The target is a bacterial toxin, or possibly one domain of it. Its binding site is mostly helical, with some strand and loop, and mixes hydrophobic side chains with polar and charged ones, many of them acidic.

Target sequence: MQKKCYFEFNQDKNIALLKEREISFEQVIALIEQDYVLNIQDHPNQGKYPNQKIYVVEIDGYCYLVSCVINEDKVFLKTIIPSRKATKEYIKAKGKKL

The starting design, an 80-residue minibinder: VASDANRLPFTPEDEEALRLHLETFIRRFRRVRGDRAKARRLLARHESSFDRMDRRYPVKGYAVFARFEAAVRRYRRELQ

The binder meets the site mainly through its second and third helices. All structures and outcomes here are predicted by computation, and none was measured. Each variant is made from and compared with the current lead, initially the starting design. Mutations are always in the binder.

Variant 1 carries Arg28→Met in helix 2. The arginine forms a salt bridge with target Asp60, lies against target Glu22 and hydrogen-bonds to its backbone. Predicted affinity falls sharply. No reliable binding pose emerges, plausibly because methionine supplies neither the charge nor the hydrogen-bond donor.

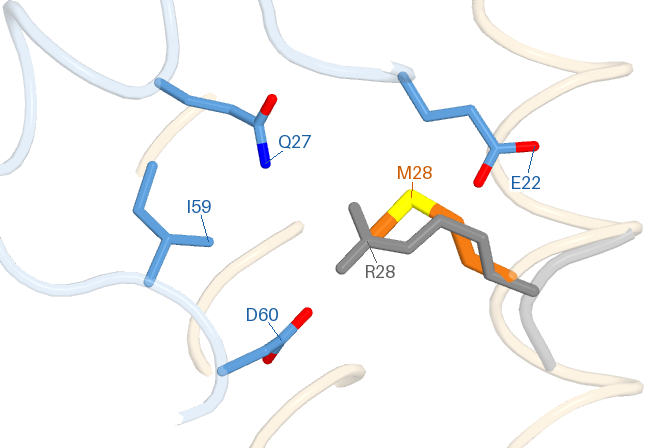
Arg28→Met overlaid on the lead's pose, with the old side chain gray, the new one orange, and target Glu22, Gln27, Ile59 and Asp60 blue. Dashes in these pictures mark polar contacts in a single prediction; the description keeps to bonds found in a majority of the models.

Variant 2 combines Asp14→Ala and Arg27→Trp in helix 2. Asp14 hydrogen-bonds to target Gln11, and Arg27 pairs with target Glu22. This is expected to be a much weaker binder. Its placement is uncertain, and losing either polar contact could be responsible.

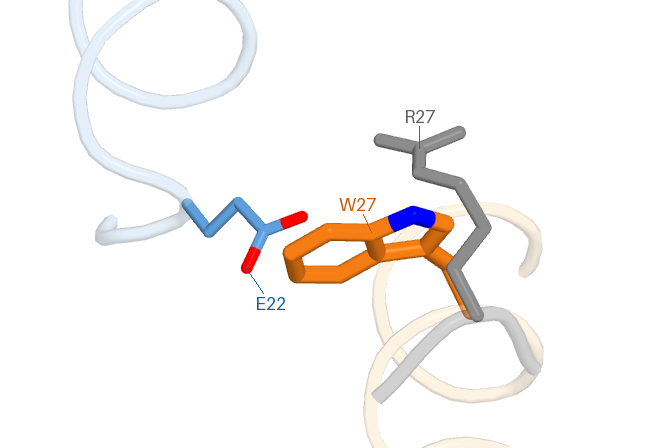
Arg27→Trp overlaid on the lead's pose, beside target Glu22.

Variant 3 changes the same Glu22 partner, Arg27→Asn, and adds Arg56→Ile in helix 3, where the arginine touches target Phe9 and pairs with Glu26. Predicted affinity falls. The complex is poorly defined, perhaps because two positive charges facing an acidic surface are gone.

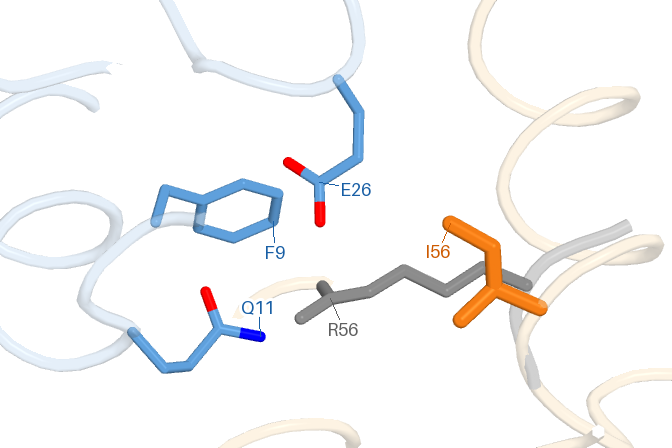
Arg56→Ile near target Phe9, Gln11 and Glu26.

Variant 4 has Leu20→Pro and Arg55→Lys. Leu20 rests on target Ile15, Leu18 and Lys19, while Arg55 pairs with target Glu33. Expected affinity drops steeply, with no dependable pose. Proline probably disrupts helix 2, although the two mutations are not tested separately.

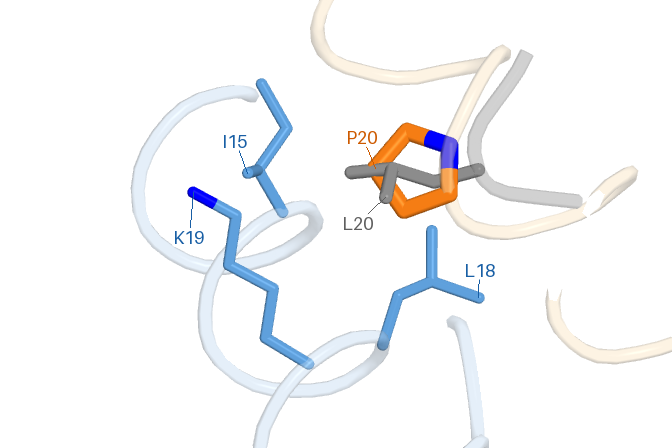
Leu20→Pro overlaid on the lead's pose, with target Ile15, Leu18 and Lys19.

Variant 5, Ala17→Leu, enlarges a helix 2 residue that only grazes target Gln11, Asn14, Ile15 and Leu18. A weaker binder is predicted. It cannot be placed with confidence, which suggests there is little room here for a larger side chain.

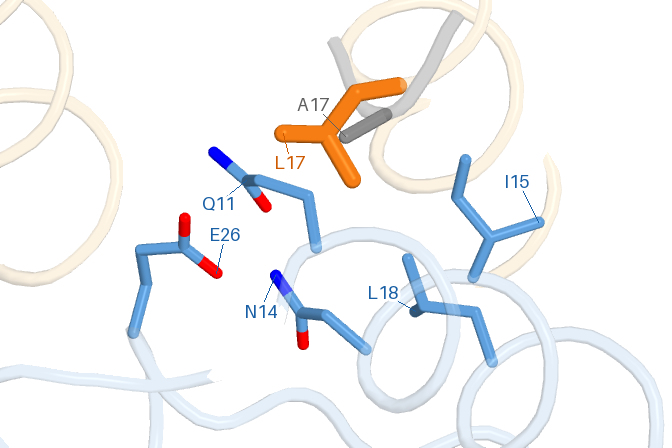
Ala17→Leu among target Gln11, Asn14, Ile15, Leu18 and Glu26.

In variant 6, Asp14→Met replaces a hydrogen-bond partner of target Gln11, and Arg28→Lys alters the residue spanning target Glu22 and Asp60. Predicted affinity falls far, and the pose is unresolved. Lysine keeps its position's charge, so losing Asp14 seems the likelier cause.

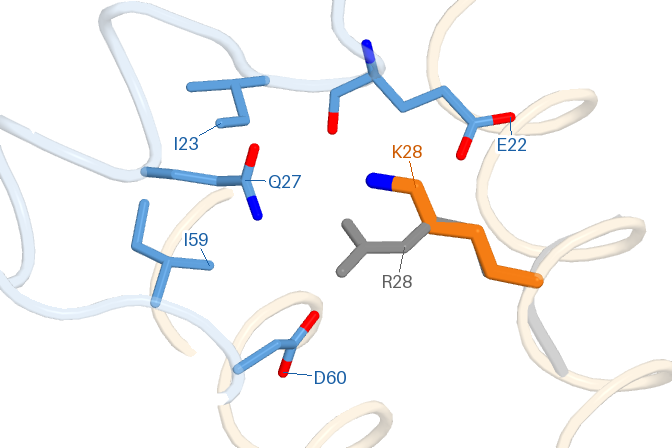
Arg28→Lys overlaid on the lead's pose, near target Glu22, Gln27 and Asp60.

Variant 7 pairs Arg28→Lys with Met53→Phe, at a helix 3 position lying against target Glu26. Predicted affinity rises, and this becomes the current lead. Lys28 keeps the arginine's contacts and also presses against Asp60, while Phe53 stays on Glu26. Either could improve the fit.

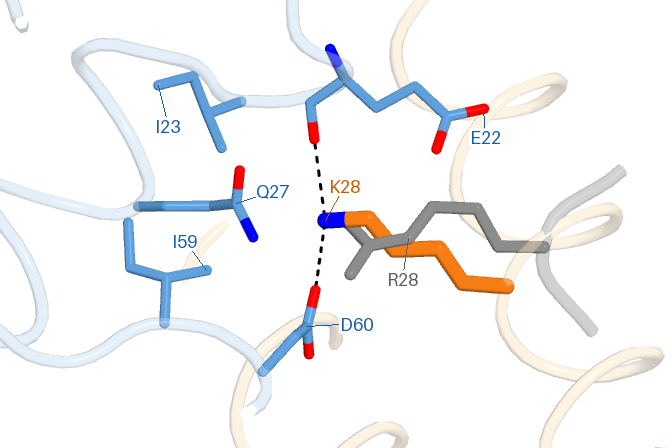
Arg28→Lys with target Glu22, Gln27 and Asp60.

Variant 8 makes Leu20→Met, on the patch formed by target Ile15, Leu18 and Lys19. It is expected to bind much more weakly. Methionine touches the same residues, but binder Glu16 loses its salt bridge to Lys19. Branched leucine may seat the helix better than a flexible chain does.

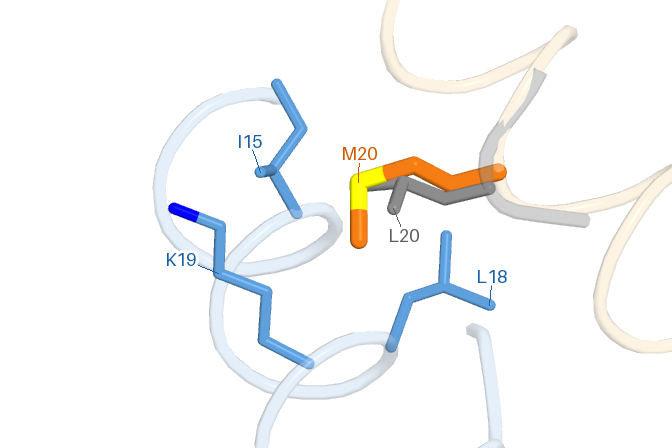
Leu20→Met against target Ile15, Leu18 and Lys19.

Variant 9, Arg31→Tyr, replaces another helix 2 salt-bridge partner of target Glu22. Predicted affinity falls sharply. No convincing complex forms, which could reflect the lost charge, a poorly accommodated ring, or both.

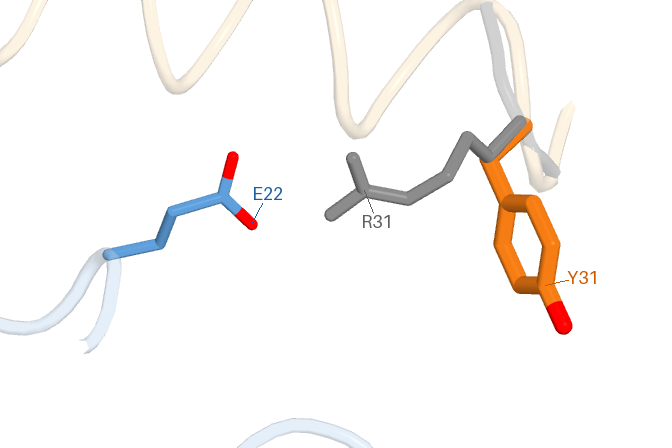
Arg31→Tyr overlaid on the lead's pose, beside target Glu22.

Variant 10 contains Glu16→Trp and Tyr57→His. Glu16 touches target Ile15 and pairs with Lys19, while Tyr57, in a loop, now only brushes target Gln11. The prediction is a much weaker binder. Trp16 lies against Ile15 and Lys19, His57 makes no lasting contact, and binder Arg56 gains contact with target Phe9. The packing apparently cannot replace the salt bridge, though His57 may contribute.

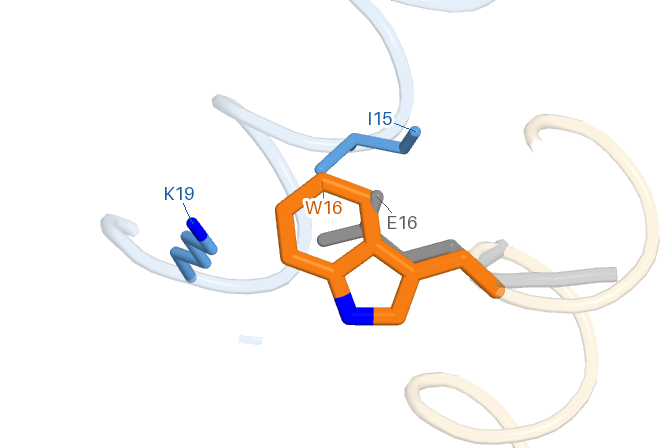
Glu16→Trp with target Ile15 and Lys19.

Variant 11 changes that Lys19 partner with Glu16→Phe and adds Leu42→Arg in helix 3, where leucine scarcely reaches target Asp60. Modelled affinity falls. Arg42 gains a salt bridge to Asp60, but Phe16 touches Ile15 and Lys19 without one, and binder Leu20 loses contact with Ile15. This again suggests that the charge at position 16 matters.

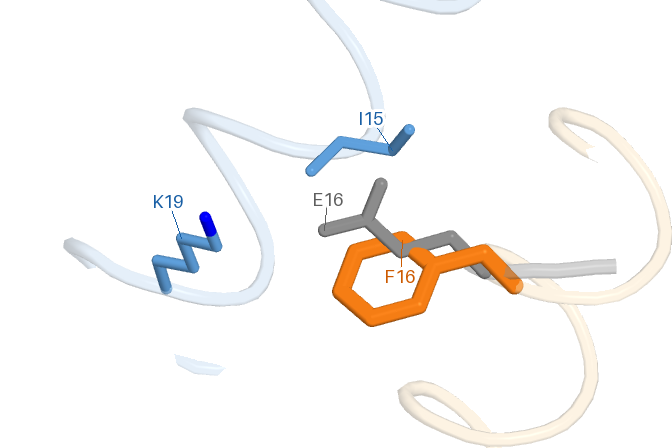
Glu16→Phe with target Ile15 and Lys19.

Variant 12 is Ala17→Tyr. In the current lead, this alanine rests on target Gln11. Predicted affinity drops a long way. Yet tyrosine reaches target Asn14 and Leu18 and hydrogen-bonds to Ser24 and Glu26. Elsewhere, binder Thr24 meets target Leu18, and binder Arg45 trades target Leu31 for Asp60. These contacts do not explain the fall, but as with leucine, bulk may disturb the helix's seating.

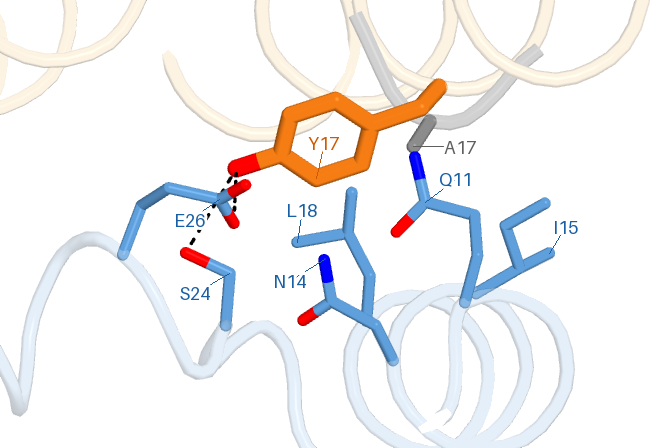
Ala17→Tyr among target Gln11, Asn14, Leu18, Ser24 and Glu26.

Variant 13 brings His46→Met and Phe53→Asp to helix 3. His46 skims target Gln27, and Phe53 lies on target Glu26. A far weaker binder is expected, and its position is uncertain. Repulsion between Asp53 and Glu26 is a plausible cause, though not an isolated one.

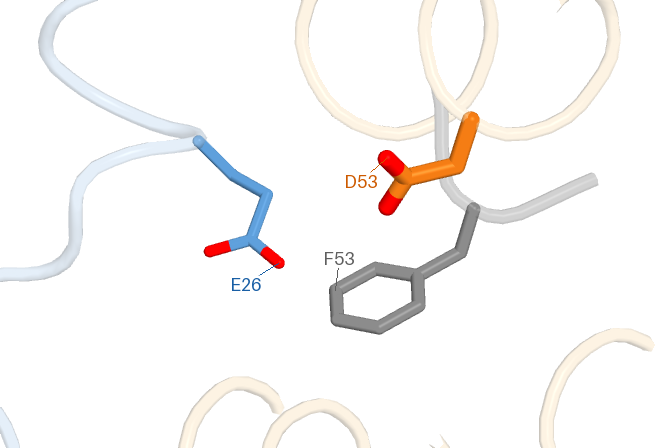
Phe53→Asp beside target Glu26.

Variant 14, Thr24→Ile, changes a helix 2 residue touching target Glu22. Predicted affinity rises greatly, making this the current lead. Ile24 contacts target Leu18 as well as Glu22, and probably suits that leucine better than polar threonine does. Binder Arg45 exchanges target Leu31 for a salt bridge with Asp60. Binder Arg31 loses its bridge to Glu22, so that pairing appears dispensable here.

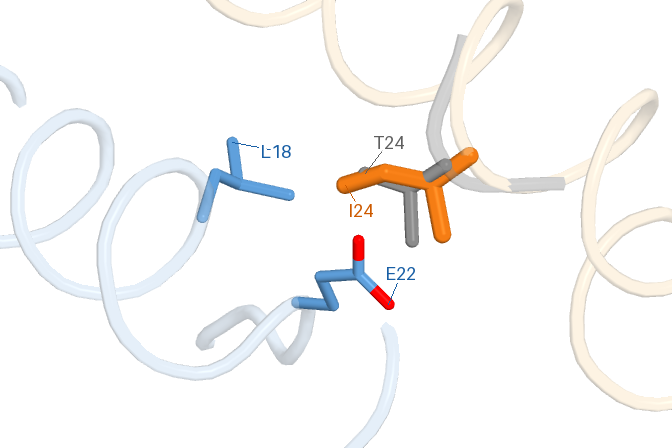
Thr24→Ile with target Leu18 and Glu22.

Variant 15 combines His21→Asn in helix 2 with Ser48→Gly in helix 3. His21 touches target Leu18 and hydrogen-bonds to Ser24 and Glu26, while Ser48 hydrogen-bonds to target Gln34. This is expected to be a stronger binder, and both mutations are kept. Asn21 preserves the histidine's hydrogen bonds. Gly48 makes little contact, but the backbone of binder Ala44 now bonds to Gln34, and binder Arg45 reaches target Gln27 and Leu31. Either smaller residue may let the helices settle closer.

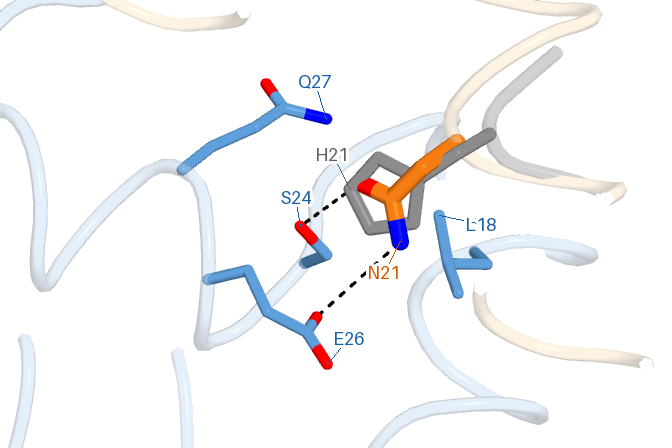
His21→Asn near target Leu18, Ser24, Glu26 and Gln27.

Variant 16, Lys28→Arg, restores the starting residue where lysine pairs with target Asp60. Predicted affinity falls steeply. Arg28 hydrogen-bonds to target Gln27 and the Glu22 backbone but misses Asp60. Binder Arg45 loses its bonds to Gln27 and Asp60, and binder Arg41 its bridge to target Glu58. In this setting, the larger guanidinium group seems to upset the surrounding polar network.

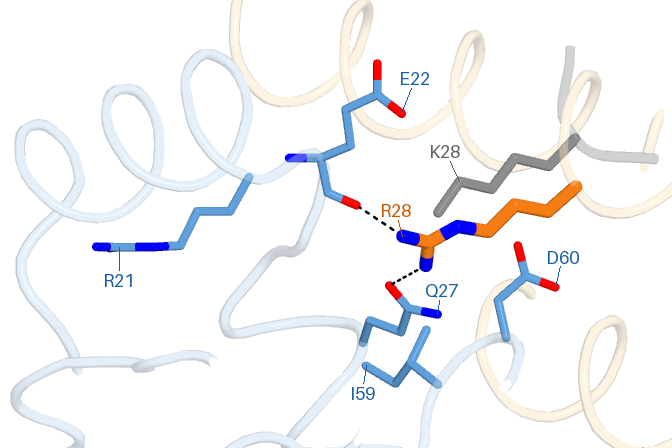
Lys28→Arg with target Glu22, Gln27 and Asp60.

Variant 17 carries Glu13→Lys in helix 2 and Ser49→Val in helix 3. Glu13 touches target Ile15, while Ser49 touches target Glu26 and hydrogen-bonds to the Gln27 backbone. Predicted affinity rises, and both are retained. Lys13 adds a salt bridge to target Asp12, and Val49 lies against Glu26 and Gln27. Binder Lys28 gains packing against Asp60, and binder Arg31 pairs with Glu22 again. Better charge matching and packing may each contribute.

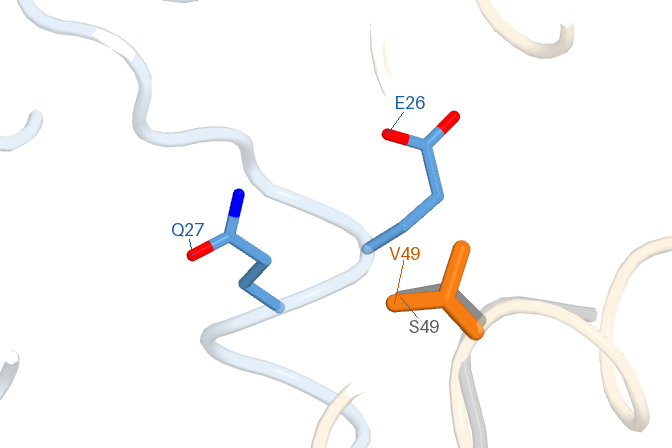
Ser49→Val beside target Glu26 and Gln27.

Variant 17 is the best design overall and is expected to be a much stronger binder than the start, with a confidently predicted interface. It carries Glu13→Lys, His21→Asn, Thr24→Ile, Arg28→Lys, Ser48→Gly, Ser49→Val and Met53→Phe.

Its sequence: VASDANRLPFTPKDEEALRLNLEIFIRKFRRVRGDRAKARRLLARHEGVFDRFDRRYPVKGYAVFARFEAAVRRYRRELQ

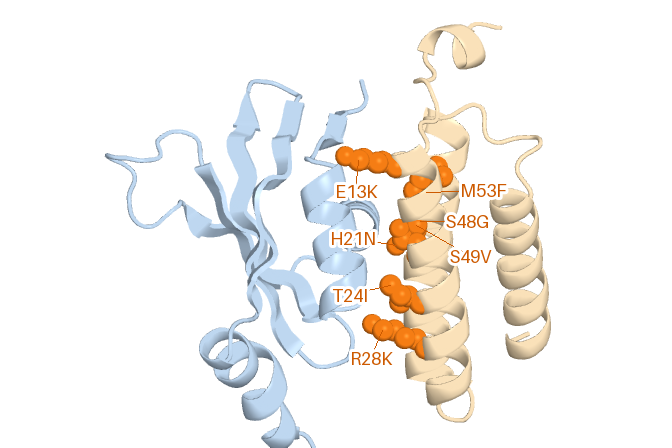
The final complex, with the target pale blue, the binder pale orange and side chains that differ from the start as orange spheres.

Against this target, the predictions favor a compact hydrophobic center on helix 2: Leu20 and Ile24 over target Leu18, with a small alanine at position 17. Around it they favor complementary charges, with binder Lys13 facing target Asp12, Glu16 facing Lys19, Arg27 and Arg31 facing Glu22, and lysine rather than arginine at 28 facing Asp60. Binder Asp14 hydrogen-bonds to target Gln11, and Asn21 to Ser24 and Glu26. On helix 3, the preferred design has glycine at 48 and nonpolar Val49 and Phe53 against target Glu26, though each was introduced alongside another mutation.

The predictions argue against bulk at 17, methionine or proline at 20, aromatic rings in place of salt-bridging residues, and probably an acid at 53. Extra contacts are a poor guide on their own, since a mutation can gain several and still lower predicted affinity.